A nanobody against a DUF3558 protein from Pseudonocardiaceae

The nanobody covers a patch of strands and loops on its target, a DUF3558 domain-containing protein. One loop presents Asp77 and Phe79, the strands carry Arg74, Asn83, Ile85 and Ile135, and further loops run through Glu110 to Ser115 and Ser138 to Asp142. Every structure and outcome here comes from computation, so effects on binding are informed guesses, not measurements.

Target: MDGRLRRTAPLAALVAGVFLLSACGGGDAASEETSKRLPEGNDACELLEQGAAATALGVSDVEVTPSGFQCDFRAVDGFAGANVIRGQAMDAMATGEEVDLEGTPGTRLEGAGESSCGVGVTLDPDDEAQQFAVIANSDTSDDAKDPCTLSDDVAQAVLNGLPE

Starting nanobody: QVQLVESGGGSVQAGGSLRLSCAASGVLDNIFTMGWFRQAPGKQREFVAAIKASTGRTYYADSVKGRFTITRDNAKNTMYLQMDSLKPEDTAVYYCNANVELEYGFFEDYWGQGTQVTVSS

This is the structural model for those sequences.
């Protein structure tokens, strides 16, 4: 009896493994380990480095234009770009569509026009300063990336640069 | 709140030239680009040329490079497309476009009514 139970200790480990896989790891890991915070302050240009912006936009270089809680990253050659906005509720532009940013939930943003697209990210629903948005537009070429894809790639670049 | 009015379209023999004009009016403060697109019967609208308002840098579709020249007269708020060495394949309705930056970095396109260009063999 004890020898079979000890030999089924791998089965208990399998049960614990199933328990860990199904219950504890998923829920707690997603909510706590993926939580990120914006650095203190109101400067949006602190959220994304120039090189990371260029990479996310798929361009060789960007011009960075700071404007307090907004920061514009614009292709030097071409028309693609993104505006990073921090600490602003964007609910008026929210479509209700959810966006998955590698486990971080985002909200689709659309304006009155059709030339651009965005994503809003709330890092702490109880702290208005702990949110950001990215609004992007694509190049004019037939080969240009979809602006929603651009906004999401830039938002991911912001998230990848944040401390835990 | 941008109005665009094209002119200068018409019929020309292959190898000829035309100059299109686009007069812009209304609220012009936040124009990011102005440009030209064209649409032939049964085809999708395609990019032809554009100019970036901040730098004056110009961009062209491969099919028109070396034959078309886009310019802008800021004093007149007018954009031009000089079209040289015209081919029958250039036959289309040509549309003036302005891409305008809105709040938070959204963009909106404004379009003219179109002007017909016909290039005969």
């Amino acid at each position: 009896m004890d020898g079979r139970l000890r030999r089924t200790a791998p089965l208990a480990a399998l049960v614990a493994g199933v328990f860990l896989l199904s219950a504890c790891g998923g829920g707690d890991a997603a909510s706590e380990e993926t939580s990120k915070r914006l650095p203190e302050g109101n400067d949006a240009c602190e959220l994304l480095e120039q090189g990371a912006a260029a990479t996310a936009l798929g361009v060789s270089d960007v011009e960075v234009t700071p404007s307090g809680f907004q920061c514009d990253f614009r292709a030097v050659d071409g028309f693609a770009g993104a505006n990073v906005i921090r600490g602003q509720a964007m609910d008026a532009m929210a479509t209700g569509e959810e966006v998955d940013l590698e486990g971080t939930p985002g909200t689709r943003l659309e304006g009155a026009g059709e030339s651009s697209c965005g994503v809003g990210v709330t890092l702490d629903p109880d702290d208005e300063a702990q949110q950001f948005a990215v609004i992007a537009n694509s190049d004019t070429s037939d080969d240009a990336k979809d602006p929603c894809t651009l906004s999401d790639d830039v938002a991911q670049a912001v998230l990848n640069g944040l401390p835990e | 709140q941008v109005q665009l009015v094209e002119s200068g379209g018409g019929s020309v023999q292959a190898g000829g030239s035309l100059r299109l004009s686009c007069a812009a009016s209304g609220v012009l403060d936040n124009i990011f680009t102005m440009g030209w697109f064209r649409q032939a019967p049964g085809k999708q609208r395609e990019f032809v040329a554009a100019i970036k308002a901040s730098t004056g840098r110009t961009y062209y579709a491969d099919s028109v490079k070396g034959r078309f020249t886009i310019t802008r007269d800021n004093a007149k708020n007018t954009m031009y497309l000089q079209m040289d060495s015209l081919k029958p394949e250039d036959t289309a309705v040509y549309y003036c476009n302005a891409n305008v930056e809105l709040e938070y970095g959204f963009f909106e396109d404004y379009w003219g009514q179109g002007t017909q260009v016909t290039v005969s063999s």

Mutations are always in the nanobody, and numbering is sequential along each chain rather than by an antibody scheme.

1. What do Y104F, G105E and E108T do to CDR3? Tyr104 packs against target Ile85, Met90 and Met93 and hydrogen-bonds through its backbone to Asn83, while Gly105 and Glu108 only graze the target. The variant is a far poorer predicted binder. It has no reliable pose, and the three mutations cannot be judged separately.

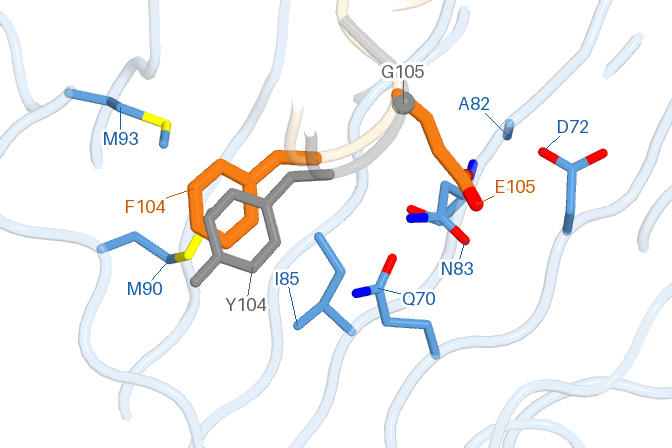
Y104F and G105E laid onto the earlier pose near Asp72, Asn83 and Ile85, with old side chains gray, new ones orange and target residues blue. The close-ups each come from a single predicted structure, whose polar contacts are dashed; the text goes by what most predictions agree on, which may be fewer bonds.

2. What about Y104G alone, which removes the ring lying against target Ile85 and both methionines? This too is a far poorer predicted binder. The model cannot place it with confidence, suggesting that the ring anchors CDR3 on this hydrophobic patch.

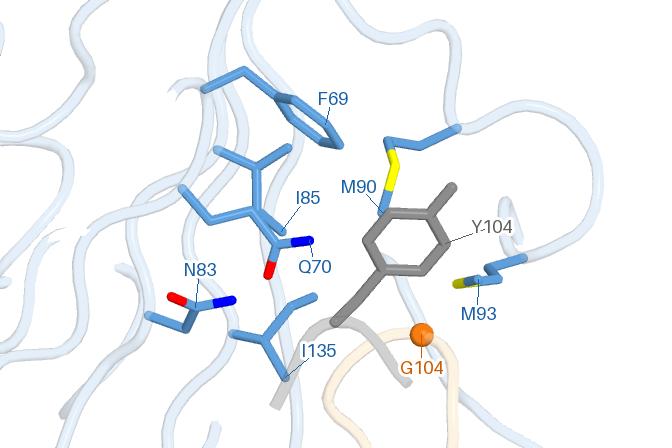
Y104G laid onto the earlier pose near target Ile85, Met90 and Met93.

3. How do G105S and D109H fare? Gly105 brushes target Asn83, Ser116 and Ile135, and Asp109 brushes Glu114 and Ser115. The pair gives a much poorer predicted binder with no dependable pose, which such faint contacts do not explain.

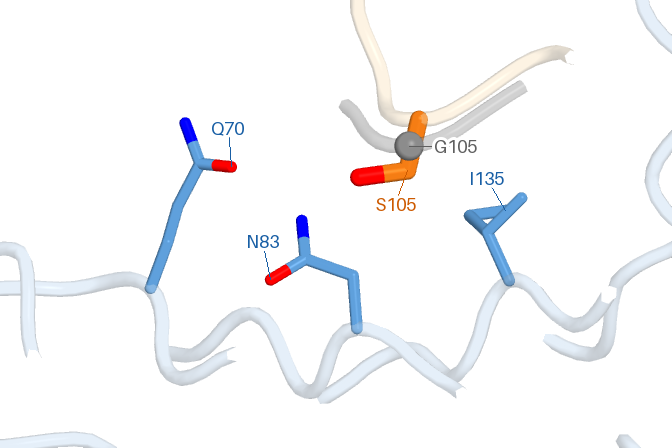
G105S laid onto the earlier pose near target Gln70, Asn83 and Ile135.

4. What happens when G105M alone puts a long side chain beside target Asn83 and Ile135? Again the result is a far poorer predicted binder, without a settled pose. Bulk may be hard to accommodate at this point in the loop.

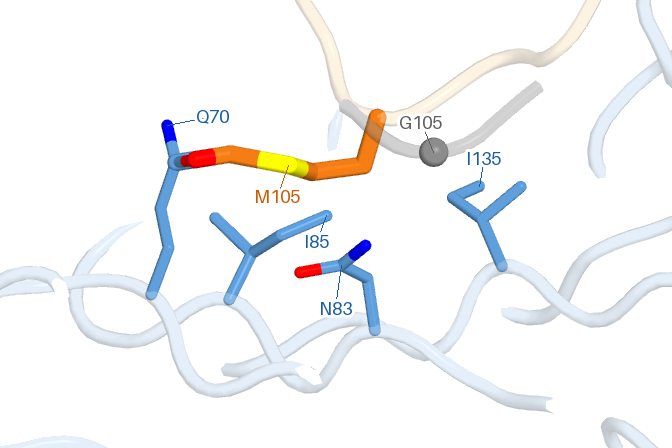
G105M with target Asn83, Ile85 and Ile135.

5. What comes of R57K with F107M? In CDR2, Arg57 packs and forms a salt bridge with target Asp77; in CDR3, Phe107 lies against Arg74 and Asn137, its backbone bonded to Ser116. The variant is a better predicted binder and becomes the best design so far. Lys57 keeps the salt bridge, and Met107 keeps the backbone bond while packing against Ser116 and Asn137. Flexible methionine may fit this polar spot more easily, though either mutation could be responsible.

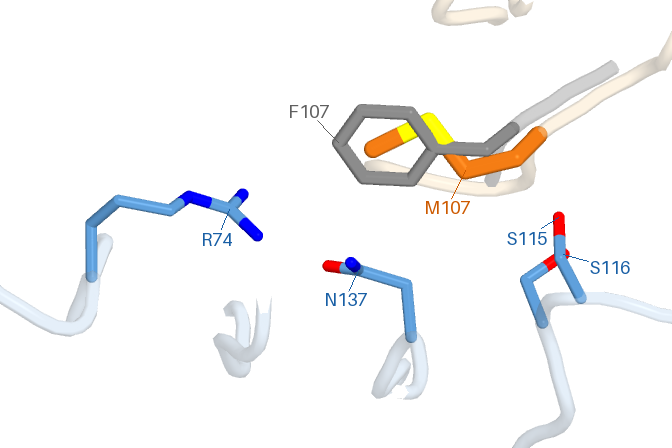
F107M with target Arg74, Ser116 and Asn137.

6. How do K52R and M107L change things? Lys52 rests on target Phe79 and hydrogen-bonds to the backbone of Ala75 and Gly78, while Met107 meets Ser116 and Asn137. They make a poorer predicted binder. Leu107 adds Ser115 and Arg52 keeps the bonds, but Arg52 and Phe32 both lose Phe79, and Asn99 loses its bond to Ser115, which may account for the drop.

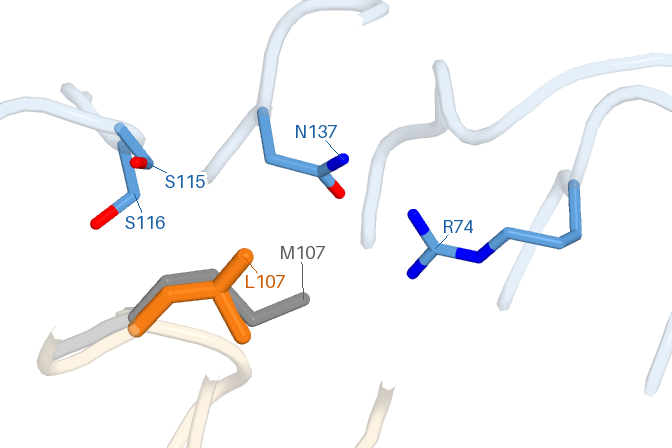
M107L with target Ser115, Ser116 and Asn137.

7. What about Y59L, F106Y and M107V? Tyr59 covers target Asp77 to Phe79 and bonds to Gly78's backbone, Phe106 nestles among Met93, Leu109 and Ile135, and Met107 touches Ser116 and Asn137. This is a far poorer predicted binder. Tyr106 gains a bond to Glu110's backbone, but Val107 packs only against Asn137, Leu59 loses Phe79 and the Gly78 bond, and Lys57's salt bridge disappears. The grip on the Phe79 loop seems to loosen.

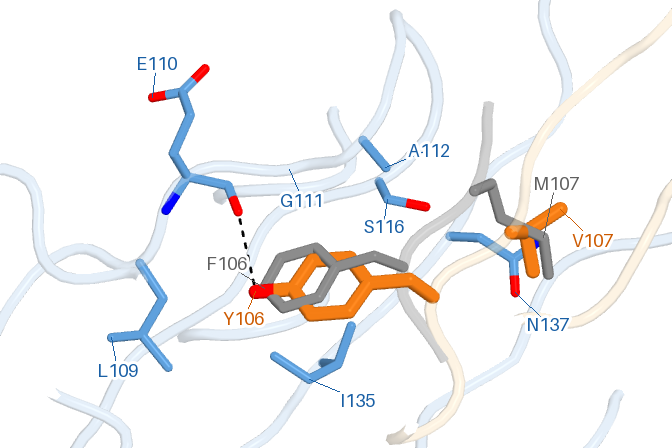
F106Y and M107V with target Leu109, Glu110, Ile135 and Asn137.

8. What do F32W, Y59Q and G105L bring? Phe32 in CDR1 touches target Arg74 and Phe79, Tyr59 lies along Asp77 to Phe79, and Gly105 makes little contact. The combination is a poorer predicted binder. Trp32 trades packing on Phe79 for a bond to its backbone, Leu105 meets Ala82 and Asn83, and Gln59 leaves Asp77 and Gly78 to bond with Asp139 to Ser141. The new polar contacts may not repay the lost aromatic packing.

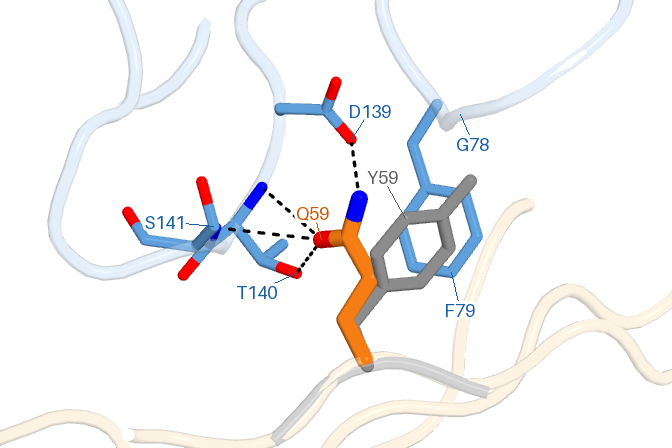
Y59Q near target Phe79, Asp139 and Thr140, with the old binder laid onto the new pose.

9. What does T33G do, given that Thr33 in CDR1 presses against target Phe79? It yields a better predicted binder and is carried forward. Gly33 hardly touches Phe79, so added contact is not the explanation; removing a branched side chain may relieve crowding around the ring.

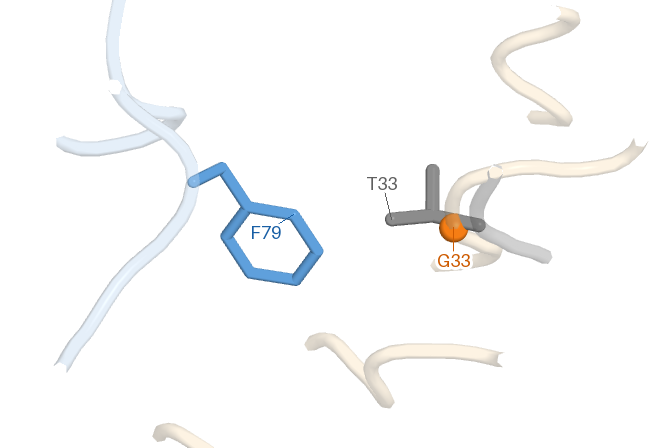
T33G with target Phe79.

10. How do K52R and M107L behave alongside Gly33? Lys52 still holds target Ala75, Gly78 and Phe79, and Met107 holds Ser116 and Asn137. Once more they give a poorer predicted binder. Leu107 gains a backbone bond with Gly113 and Arg52 keeps Phe79, but Arg52 loses Ala75 and approaches the positive Arg74. Repulsion may contribute here, and both attempts break Asn99's bond to Ser115.

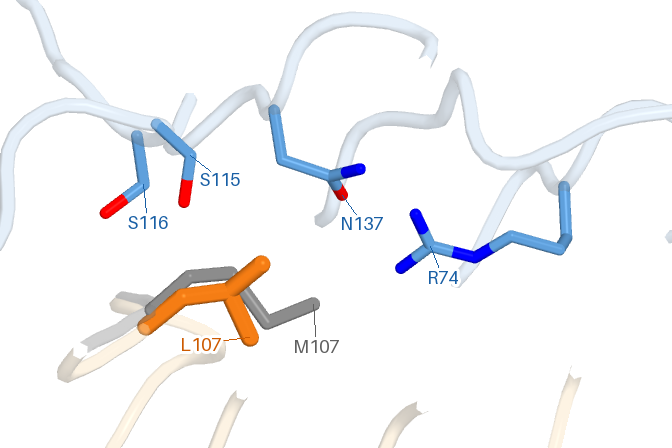
M107L with target Arg74, Ser115, Ser116 and Asn137.

11. What follows from E108K, reversing the charge of a CDR3 residue resting on target Ala112? The variant is an about equally good predicted binder, and Glu108 stays. Lys108 makes the same contact, so charge appears to matter little here.

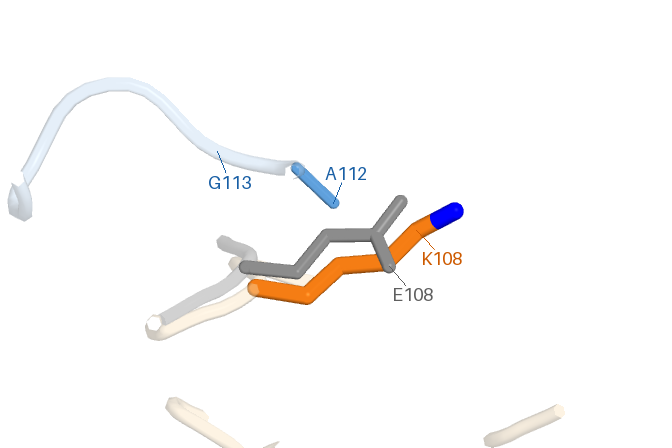
E108K with target Ala112 and Gly113.

12. What about A53I, N99R and F106W? Ala53 in CDR2 has no lasting contact, Asn99 in CDR3 bonds to target Ser115, and Phe106 sits among Met93, Leu109 to Gly111 and Ile135. Together they make a better predicted binder, now the best design so far. Ile53 stays clear, Arg99 bonds to Ser138's backbone, and Trp106 exchanges Met93 for Ser116 and Cys117. Gly105 also gains a backbone bond to Asn137. CDR3 may be better seated, but no single mutation can take the credit.

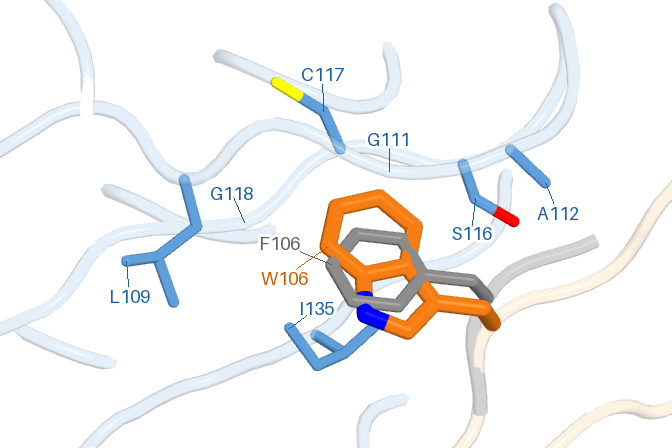
F106W with target Leu109, Ser116, Cys117 and Ile135.

13. How do K52G and Y104S fare? Lys52 grips the target's Phe79 loop, and Tyr104 covers Ile85 and Met93. The result is a far poorer predicted binder. Gly52 loses the hydrogen bonds and Ser104 retains only the backbone bond to Asn83, probably weakening two anchors at once.

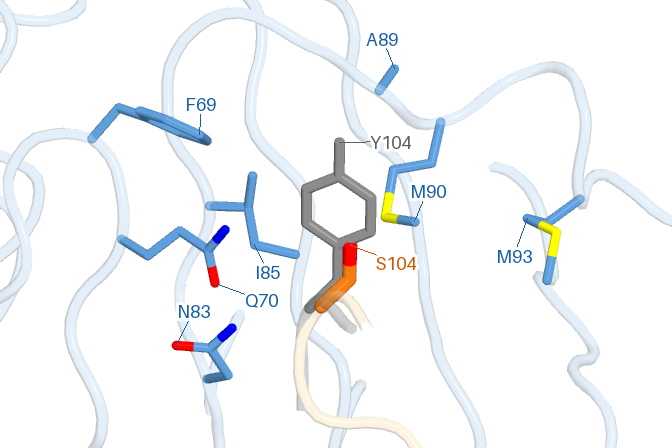
Y104S with target Asn83, Ile85 and Met93.

14. What comes of F32Y, E103R and W106F? Phe32 touches target Arg74 and Phe79, Glu103 has no steady partner, and Trp106 lies between Leu109 and Ile135. As a predicted binder the variant is about level, so none is kept. Tyr32 adds a bond to Phe79's backbone, Arg103 remains free, and Phe106 regains Met93, while Gly105 loses its Asn137 bond. Gains and losses may cancel.

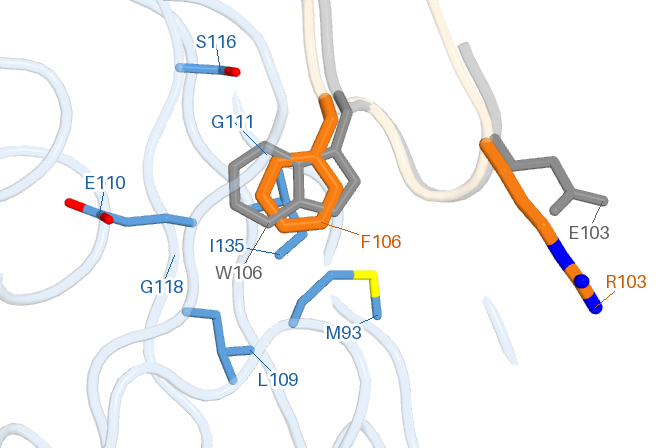
W106F and E103R, shown with target Met93, Leu109 and Ile135.

15. What does G105S do alone, now that Gly105's backbone bonds to target Asn137? It is neither a better nor a poorer predicted binder, and glycine stays. Ser105 keeps that bond, bonds to Asp72 and touches Asn83. A small side chain apparently fits, so round 3 may reflect D109H or the earlier background.

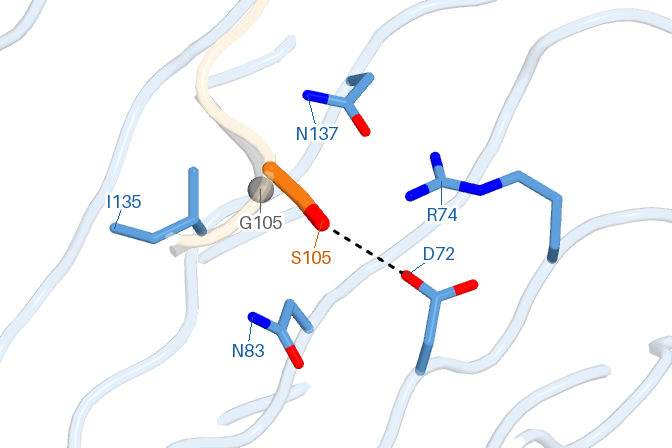
G105S with target Asp72, Asn83 and Asn137.

16. What about F32W, R99P and Y104T? Phe32 meets target Arg74 and Phe79, Arg99 bonds to Ser138, and Tyr104 covers Ile85 and Met93. These give a much poorer predicted binder. Trp32 loses Phe79, Pro99 finds no steady partner, and Thr104 only skims Ile85. Any could hurt, though the result again fits a need for Tyr104's ring.

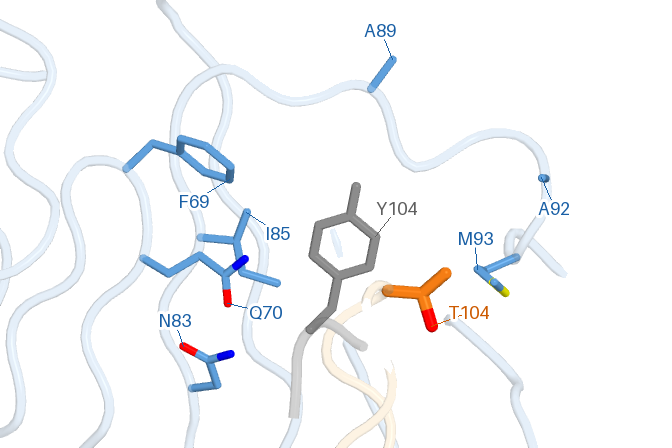
Y104T with target Asn83, Ile85 and Met93.

17. What happens with I51V, at a CDR2 residue that just grazes target Phe79? It is a comparable predicted binder, and Ile51 stays. Val51 is equally peripheral, which probably explains the lack of change.

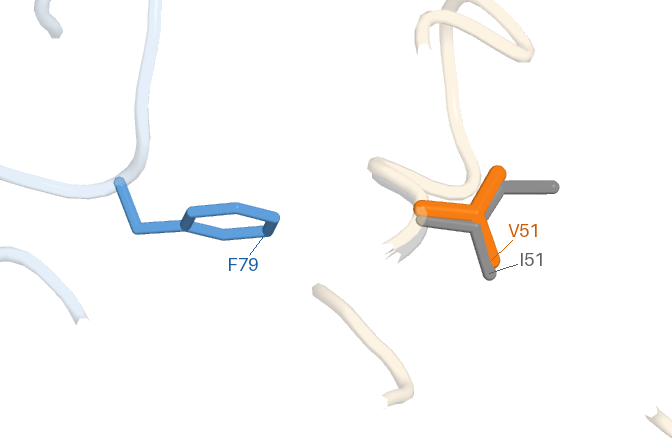
I51V with target Phe79.

The best design overall comes from round 12 and carries T33G, A53I, R57K, N99R, F106W and F107M. It is a far better predicted binder than the start, with a confidently modelled interface.

Final nanobody: QVQLVESGGGSVQAGGSLRLSCAASGVLDNIFGMGWFRQAPGKQREFVAAIKISTGKTYYADSVKGRFTITRDNAKNTMYLQMDSLKPEDTAVYYCNARVELEYGWMEDYWGQGTQVTVSS

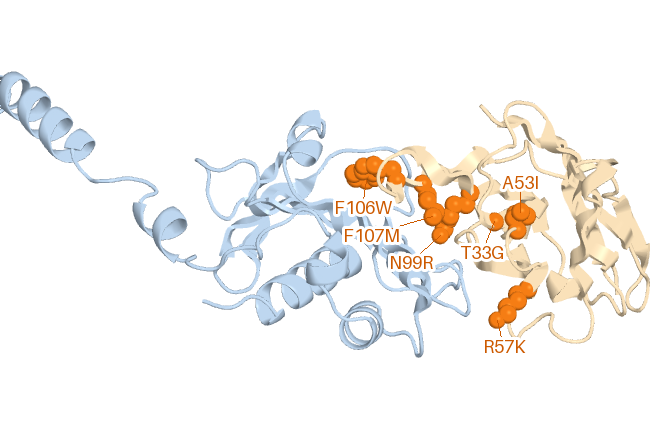
The final complex, with the target pale blue, the nanobody pale orange and side chains that differ from the start as orange spheres.

The predictions favor a binder that holds two regions. Around the target's Phe79 loop, they favor aromatic Phe32 and Tyr59, Lys52 bonding to the target backbone, a positive residue at 57 facing Asp77, and glycine at 33. In CDR3, they favor Tyr104 over target Ile85 and Met93, a small residue at 105, tryptophan or phenylalanine at 106 against Leu109 and Ile135, and methionine at 107 beside Asn137, with Arg99 reaching Ser138. The nanobody's framework adds support, with Phe37 and Phe47 on target Thr140, and Arg45 and Trp111 on Glu114.

The clearest things to avoid are removing Tyr104's ring and adding bulk at 105. Replacing Lys52 or Tyr59, or putting tryptophan at 32 or a branched residue at 107, also accompanies poorer predicted binding, though only ever alongside other mutations.